Engineer: The target is a capsid cement protein from Proteus: MAKNYIQAGNTIAIHNTTQHRIKSGQLVFVGKIATVALTDIAIKSVGDGITEGVFLLNKKVGITLKAGTVALVKNNEVVETEGMPAGMVWQDVEASDSAIAVKLNVAMPKQE

The starting binder is an antibody Fv: VH: QITLKESGPTLVKPTQTLTLTCTFSGFSDPYNTIAISWIRQPPGKALEWLASILWLNRKYYNPSLKSRLTVTKDTSKNQVVLTMTNMDPVDTATYYCARLDDTHLSYWGQGTLVTVSS VL: DIQMTQSPSSLSTSVGDRVTITCRASQDIYKVLAWYQQKPGKAPKLLIYDASKLQSGVASRFSGSGSGTDFTFTISSLQPEDVATYFCQQRYDGPFTFGQGTKLEIK

Computed backbone of the complex, before any changes:
Amino acid sequence: MAKNYIQAGNTIAIHNTTQHRIKSGQLVFVGKIATVALTDIAIKSVGDGITEGVFLLNKKVGITLKAGTVALVKNNEVVETEGMPAGMVWQDVEASDSAIAVKLNVAMPKQE
Amino acid sequence: QITLKESGPTLVKPTQTLTLTCTFSGFSDPYNTIAISWIRQPPGKALEWLASILWLNRKYYNPSLKSRLTVTKDTSKNQVVLTMTNMDPVDTATYYCARLDDTHLSYWGQGTLVTVSS
Amino acid sequence: DIQMTQSPSSLSTSVGDRVTITCRASQDIYKVLAWYQQKPGKAPKLLIYDASKLQSGVASRFSGSGSGTDFTFTISSLQPEDVATYFCQQRYDGPFTFGQGTKLEIK
């Protein structure tokens, strides 16, 4: 084992500094890292977010996305404009769909 | 405060190519994900969507005008450019650019009237 | 193409009155509809998006409702500054079409 090894890196600590409980399954950013909360996280508490895998997230109705495109998130929904990159769209979705599969933290774009 | 401003010629002769520039500012967009739509309005008539340009150079055109329209984005200048070929007097209209917020146009430029006349 | 039909095309009413404008889509657009206000010589201004959500900074007397094909825009109590043309737009499927507009005047 390399002396600088710490962990596998599939989870990261979420510090809930918001005014609301974070629910299990909720998408939460830790800096630029997209995570899904593994448990409910009370106000002013710490929990774990998973940083990898494919998750079903909320999608803004009215947009169409193809598998392999970058998923942007704004207001806890996958959107097409002015969002934070969360990963890769995993399956095609139609405008009427309100949910979308996203593989977290892959195909992340460069910040300009 | 988010602002958009259209610029370009106000008088164009028939058959010429119109080039309009939309300059936008007043927001942070570190991934250059802002989307811009172009809309026109002939005097006293309904609004008509022309084109939209989204992130990663994704573009949508009004099918009835697609052969005449090109939209491009220069992220280094915060500009989107619309080109419309073979202008005709029926294309006389006020041309707007607007911020596309996924399903709606949240902020509009003031518009520029383009007159197509000999 | 999805056609948007507004009704009425014009309306004249008194300050304080309730105003209702409708927009009908030729096919299901779910809730992907916006309402805009345009005063003479000015650019359109967004009032309502996703059928019923009020844009930030817009007065609460404006509201919207509906889904599917039938949508309603309401001004609960008309004010003098509300004289304008109002129009809807669908952005569910391209081309993203507008209604023809409703011109609102005060008697």

With each chain numbered sequentially, how does it sit?

Analyst: These structures and outcomes are predictions, so experiments might show otherwise. The heavy-chain loops surround the target's E80, T81 and E82, reaching across L72 to the stretch from P109 to E112. The light-chain loops meet target K60 to G62, A95 and S96.

Engineer: What does light-chain D93G do in the first round?

Analyst: It is predicted to boost binding greatly and becomes the running best. This CDR-L3 aspartate has no lasting contact, whereas glycine forms a backbone-to-backbone hydrogen bond with target G62. Removing the side chain probably lets the loop bend or approach more closely.

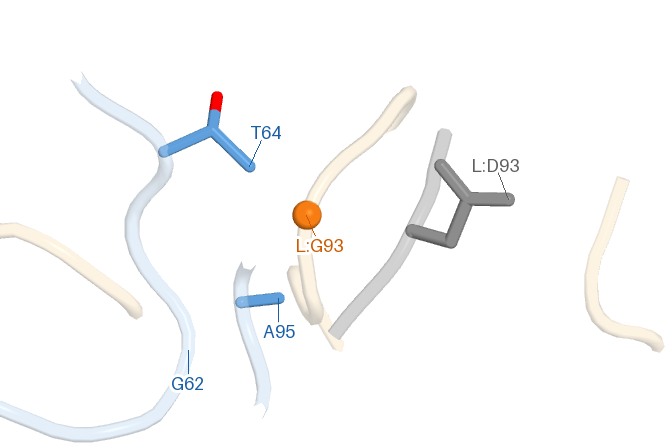
Light-chain D93G near target G62, T64 and A95, with the old side chain gray, the new residue orange and the target blue. The close-ups each come from a single predicted structure, whose polar contacts are dashed; a bond that most other predictions lack is treated as absent in the text.

Engineer: And light-chain V32K?

Analyst: It is expected to reduce affinity sharply and is dropped. The CDR-L1 valine rests against target V61 and G62, where a long, charged lysine may fit poorly. The variant has no reliable pose to confirm that.

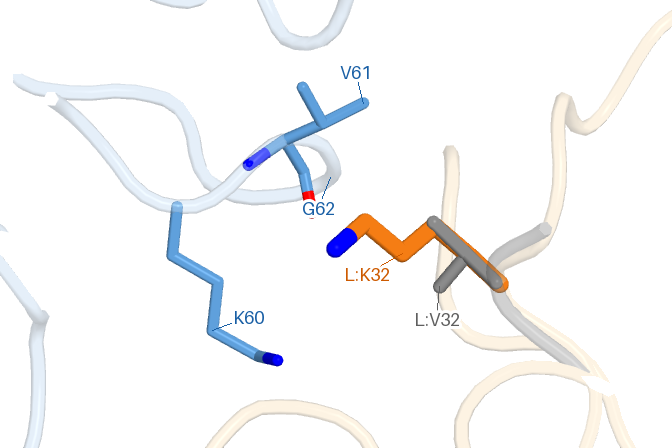
Light-chain V32K overlaid on the earlier pose, beside target K60, V61 and G62.

Engineer: What about heavy-chain Y31K + heavy-chain Y60F + light-chain Y30F?

Analyst: The combination is predicted to be very damaging and is discarded. In the running best, heavy-chain Y31 touches target K32, P85 and Q111, heavy-chain Y60 hydrogen-bonds to target E80, and light-chain Y30 meets target V61 and S96. The variant's placement is uncertain, and no single substitution can be blamed.

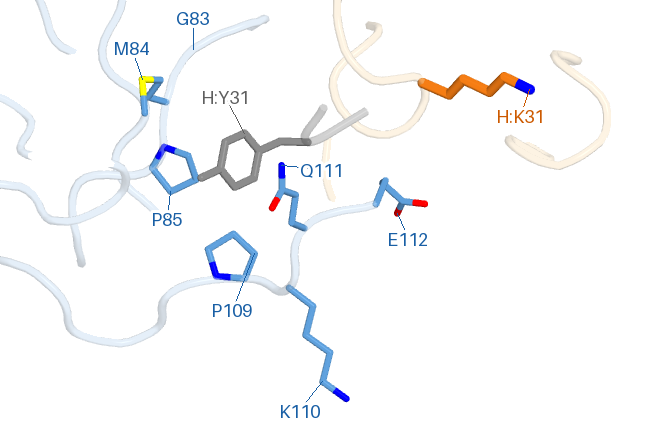
Heavy-chain Y31K overlaid on the earlier pose, near target P85, P109 and Q111.

Engineer: How does heavy-chain L56D fare?

Analyst: It is predicted to be advantageous and is carried forward. The CDR-H2 leucine only grazes target V70, and aspartate only grazes T69, so a polar residue may suit this edge. Neighboring heavy-chain W55 gains a hydrogen bond to the target's E80 backbone, which may outweigh some packing lost elsewhere.

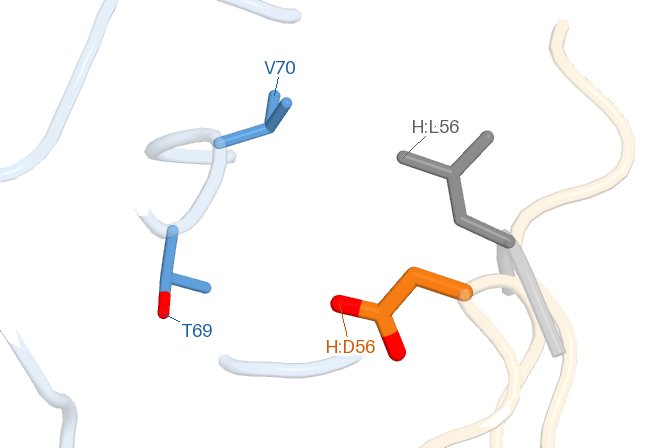
Heavy-chain L56D beside target T69 and V70.

Engineer: Heavy-chain D101E?

Analyst: It is predicted to be tolerated, without gain, so aspartate stays. This CDR-H3 position loses its salt bridge to target K74 and approaches the like-charged E82. New backbone hydrogen bonds from its neighbors to target T81 may compensate.

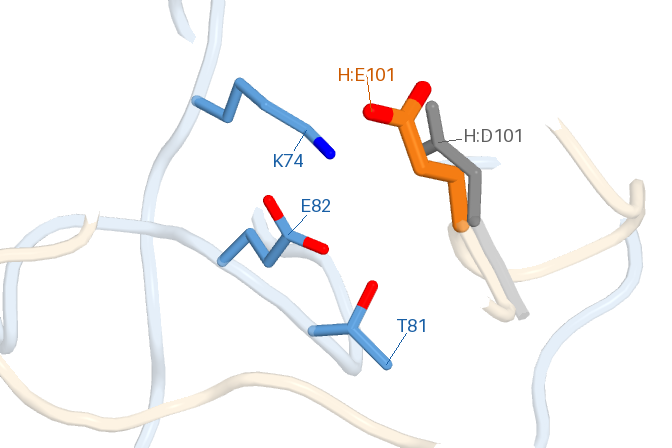
Heavy-chain D101E with target K74, T81 and E82.

Engineer: What happens with heavy-chain T33H?

Analyst: Expected affinity hardly moves, and threonine remains. Both CDR-H1 residues touch target L72 and pair backbones with E82. Histidine adds contact with target P85 and trades the side-chain hydrogen bond to E82's backbone for one to G83's, apparently an even exchange.

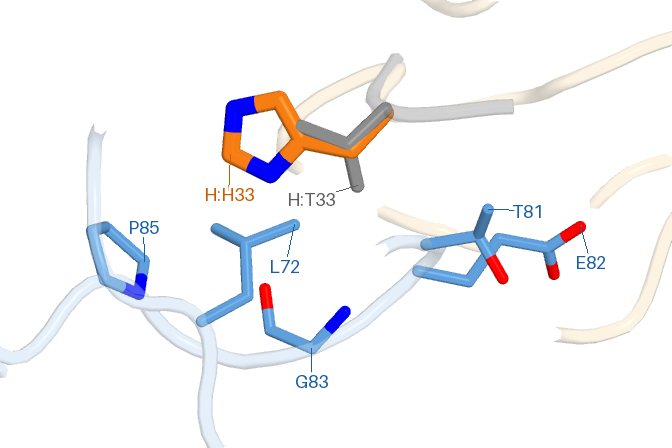
Heavy-chain T33H among target L72, E82, G83 and P85.

Engineer: And heavy-chain D101Y?

Analyst: Predicted binding is about the same, so it is not adopted. Tyrosine replaces the salt bridge with packing against target K74 and E82, suggesting that negative charge is dispensable here.

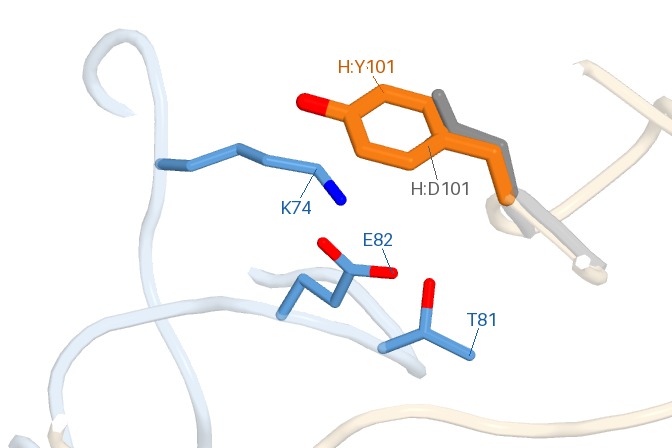
Heavy-chain D101Y near target K74, T81 and E82.

Engineer: What does heavy-chain R99V do?

Analyst: It is predicted to diminish binding severely and is rejected. The CDR-H3 arginine forms a salt bridge with target E82. Short, neutral valine holds no stable contact and the pose changes, so that charge pair probably helps orient the antibody.

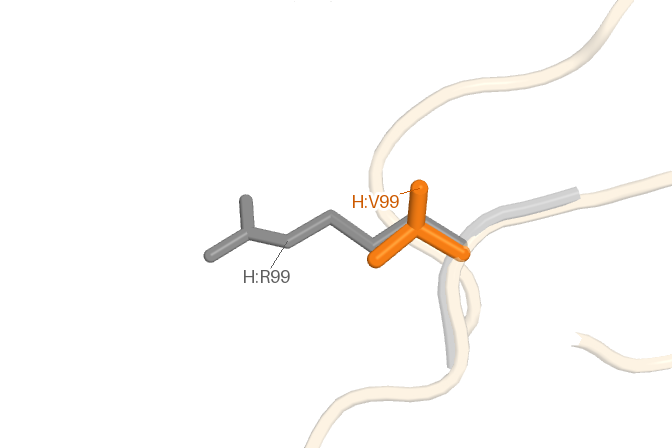
Heavy-chain R99V, with the old binder overlaid on the new pose and no target residue close enough to draw.

Engineer: How about heavy-chain L54F + heavy-chain D101L + light-chain Y92F?

Analyst: Together they are expected to enhance affinity, giving a new running best. Heavy-chain F54 covers target T81 as well as the E80 that leucine touches. Heavy-chain L101 gives up the bridge to target K74 and lies against E82. Light-chain F92 still meets target G62, A95 and S96, but loses the hydrogen bond to S96's backbone. Better nonpolar fit may explain the gain, though no substitution is isolated.

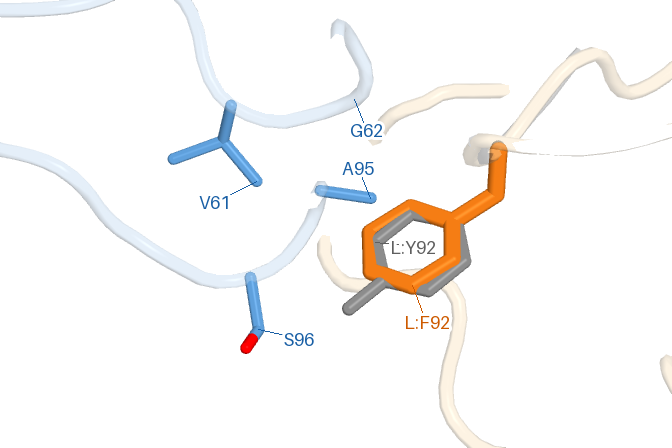
Light-chain Y92F with target V61, G62, A95 and S96.

Engineer: From there, heavy-chain L101V?

Analyst: It is predicted to be tolerated, and leucine stays. The shorter valine merely brushes target K74, T81 and E82, so leucine's contact with E82 seems to contribute little.

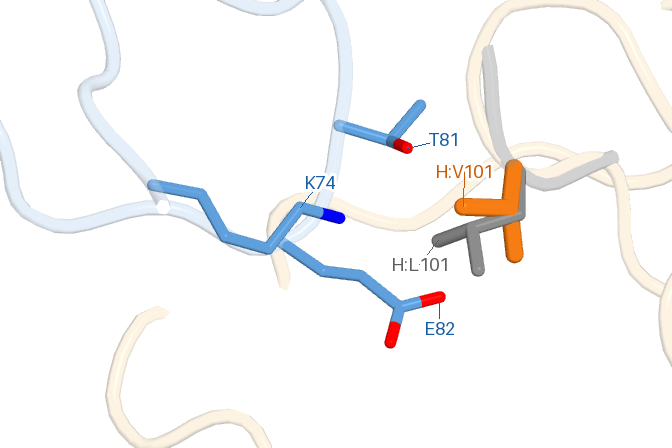
Heavy-chain L101V beside target K74, T81 and E82.

Engineer: Heavy-chain N32S?

Analyst: No real change in affinity is expected, and the running best stands. Serine keeps this CDR-H1 position's hydrogen bond to target Q111, plausibly because it comes from the binder's backbone.

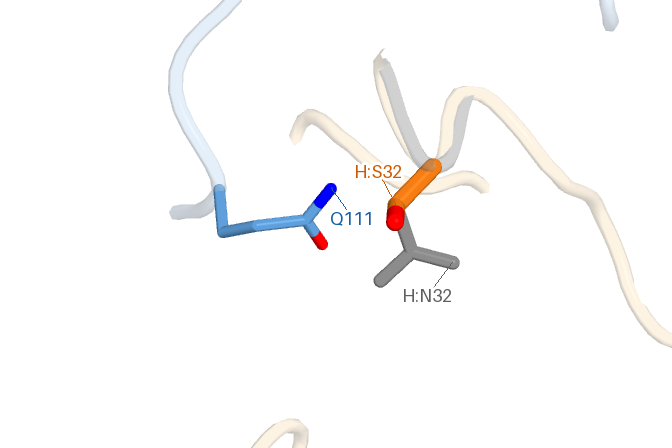
Heavy-chain N32S next to target Q111.

Engineer: What about heavy-chain N57D?

Analyst: It is predicted to be neutral and is left out. The CDR-H2 asparagine touches target E112, while aspartate does not, perhaps through charge repulsion. CDR-H1 both gains and loses contacts nearby.

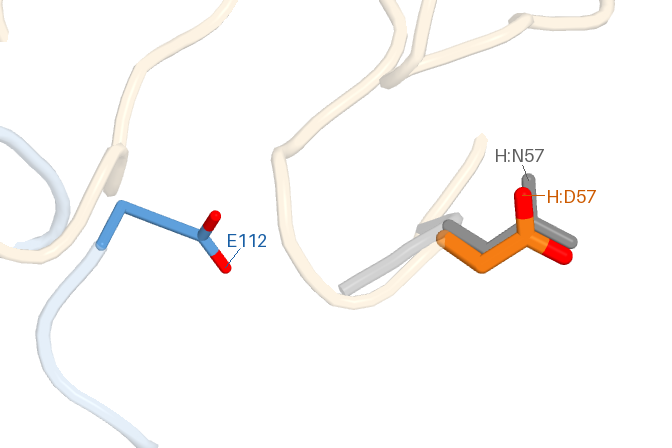
Heavy-chain N57D near target E112.

Engineer: And light-chain R91K?

Analyst: Lysine is predicted to be tolerated, though arginine is retained. The CDR-L3 salt bridge to target E80 disappears, leaving a glancing touch on G62. The contacts do not explain why this costs so little.

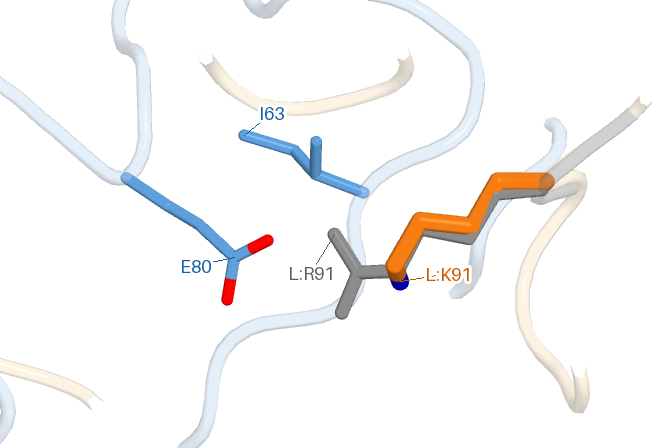
Light-chain R91K with target I63 and E80.

Engineer: How does heavy-chain L101I compare?

Analyst: Predicted binding stays level, so leucine remains. Both isomers offer similar nonpolar bulk to target E82.

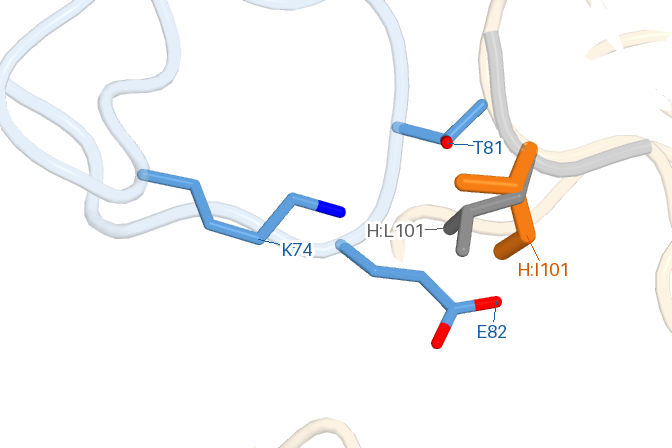
Heavy-chain L101I beside target K74, T81 and E82.

Engineer: Light-chain Y30H?

Analyst: Affinity is expected to hold steady, and the running best is unchanged. The smaller ring keeps tyrosine's contact with target V61 but loses S96, which appears to be a minor contribution.

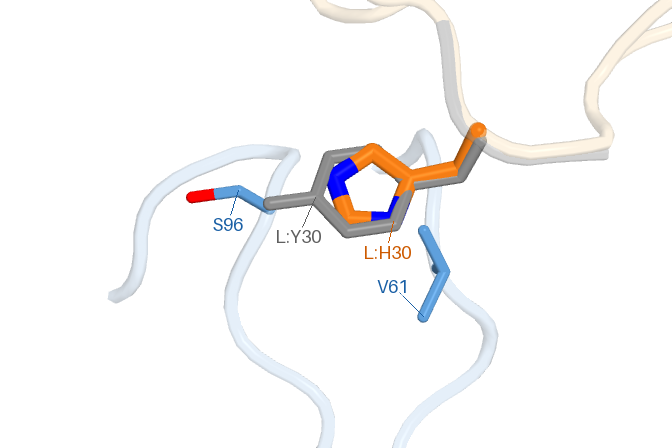
Light-chain Y30H near target V61 and S96.

Engineer: What comes of the round with heavy-chain R99Y + heavy-chain D102T + light-chain Y30Q?

Analyst: It is predicted to diminish binding greatly and is set aside. It removes the charges that bridge heavy-chain R99 to target E82 and heavy-chain D102 to target K74, along with the light-chain ring against target V61 and S96. Losing arginine might suffice, judging from R99V, but the substitutions are not separated and the variant cannot be placed reliably.

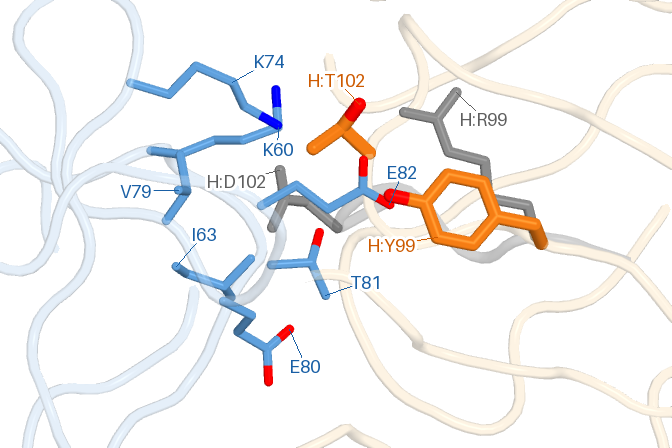
Heavy-chain R99Y + D102T overlaid on the earlier pose, near target K74, E80, T81 and E82.

Engineer: And heavy-chain T33I?

Analyst: It is expected to reduce affinity, so threonine stays. Isoleucine keeps the backbone pairing and adds packing against target T81 and E82, but its side chain cannot hydrogen-bond. Threonine and histidine both bond to the target's backbone, suggesting that polarity matters more here than size.

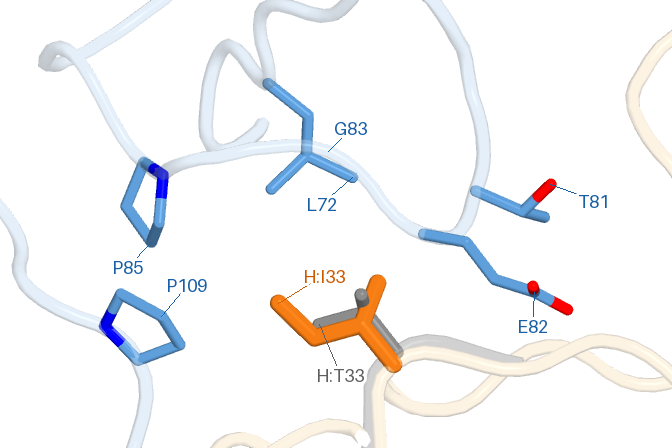
Heavy-chain T33I among target L72, T81, E82 and P109.

Engineer: What about heavy-chain I34R + heavy-chain A35T + light-chain D50W?

Analyst: The set is predicted to be damaging and is not kept. Arginine touches target E82 as isoleucine does, without a salt bridge, and threonine meets target T81 more fully than alanine. Tryptophan exchanges the CDR-L2 salt bridge to target K60 for contact with V61. That loss could matter, but the individual effects are unresolved.

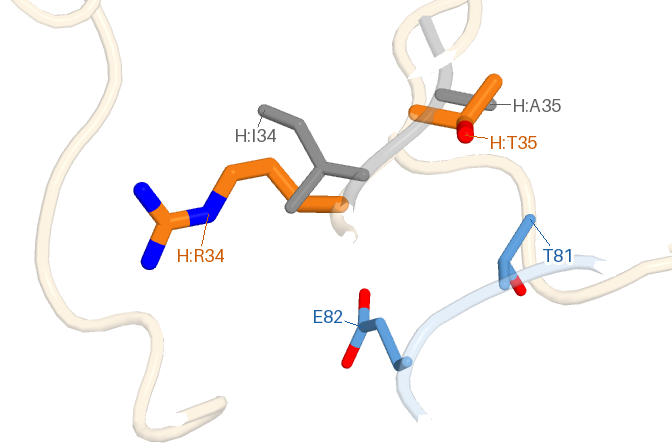
Heavy-chain I34R + A35T beside target T81 and E82.

Engineer: Which design ranks highest overall?

Analyst: The one carrying heavy-chain L54F + L56D + D101L and light-chain Y92F + D93G, which together are predicted to boost binding greatly over the start: VH: QITLKESGPTLVKPTQTLTLTCTFSGFSDPYNTIAISWIRQPPGKALEWLASIFWDNRKYYNPSLKSRLTVTKDTSKNQVVLTMTNMDPVDTATYYCARLLDTHLSYWGQGTLVTVSS VL: DIQMTQSPSSLSTSVGDRVTITCRASQDIYKVLAWYQQKPGKAPKLLIYDASKLQSGVASRFSGSGSGTDFTFTISSLQPEDVATYFCQQRFGGPFTFGQGTKLEIK

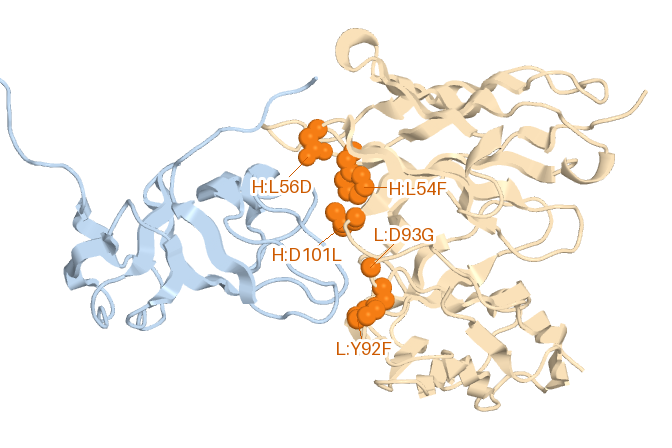
The whole final complex, with the target pale blue, the binder pale orange and side chains that differ from the start as orange spheres.

Engineer: So what does this target want from a binder?

Analyst: The predictions favor a polar grip on the target's E80 to E82 loop. Heavy-chain R99 supplies a positive charge for E82, and heavy-chain position 33 prefers a side chain that can hydrogen-bond to the backbone. Heavy-chain D102 pairs with target K74, R58 with target E80, and the aromatic Y31 and W55 cover nonpolar surface around target P109, though none of these is varied alone.

Beside target G62, they favor compact light-chain residues, glycine at 93 and valine at 32. Aspartate is preferred to leucine at heavy-chain 56, while the phenylalanines at heavy-chain 54 and light-chain 92 are supported only as part of a combination. Heavy-chain 101 accepts acidic, aromatic and aliphatic side chains. The substitutions to avoid are those that remove heavy-chain R99, put lysine at light-chain 32, or take the hydrogen-bonding side chain away from heavy-chain 33.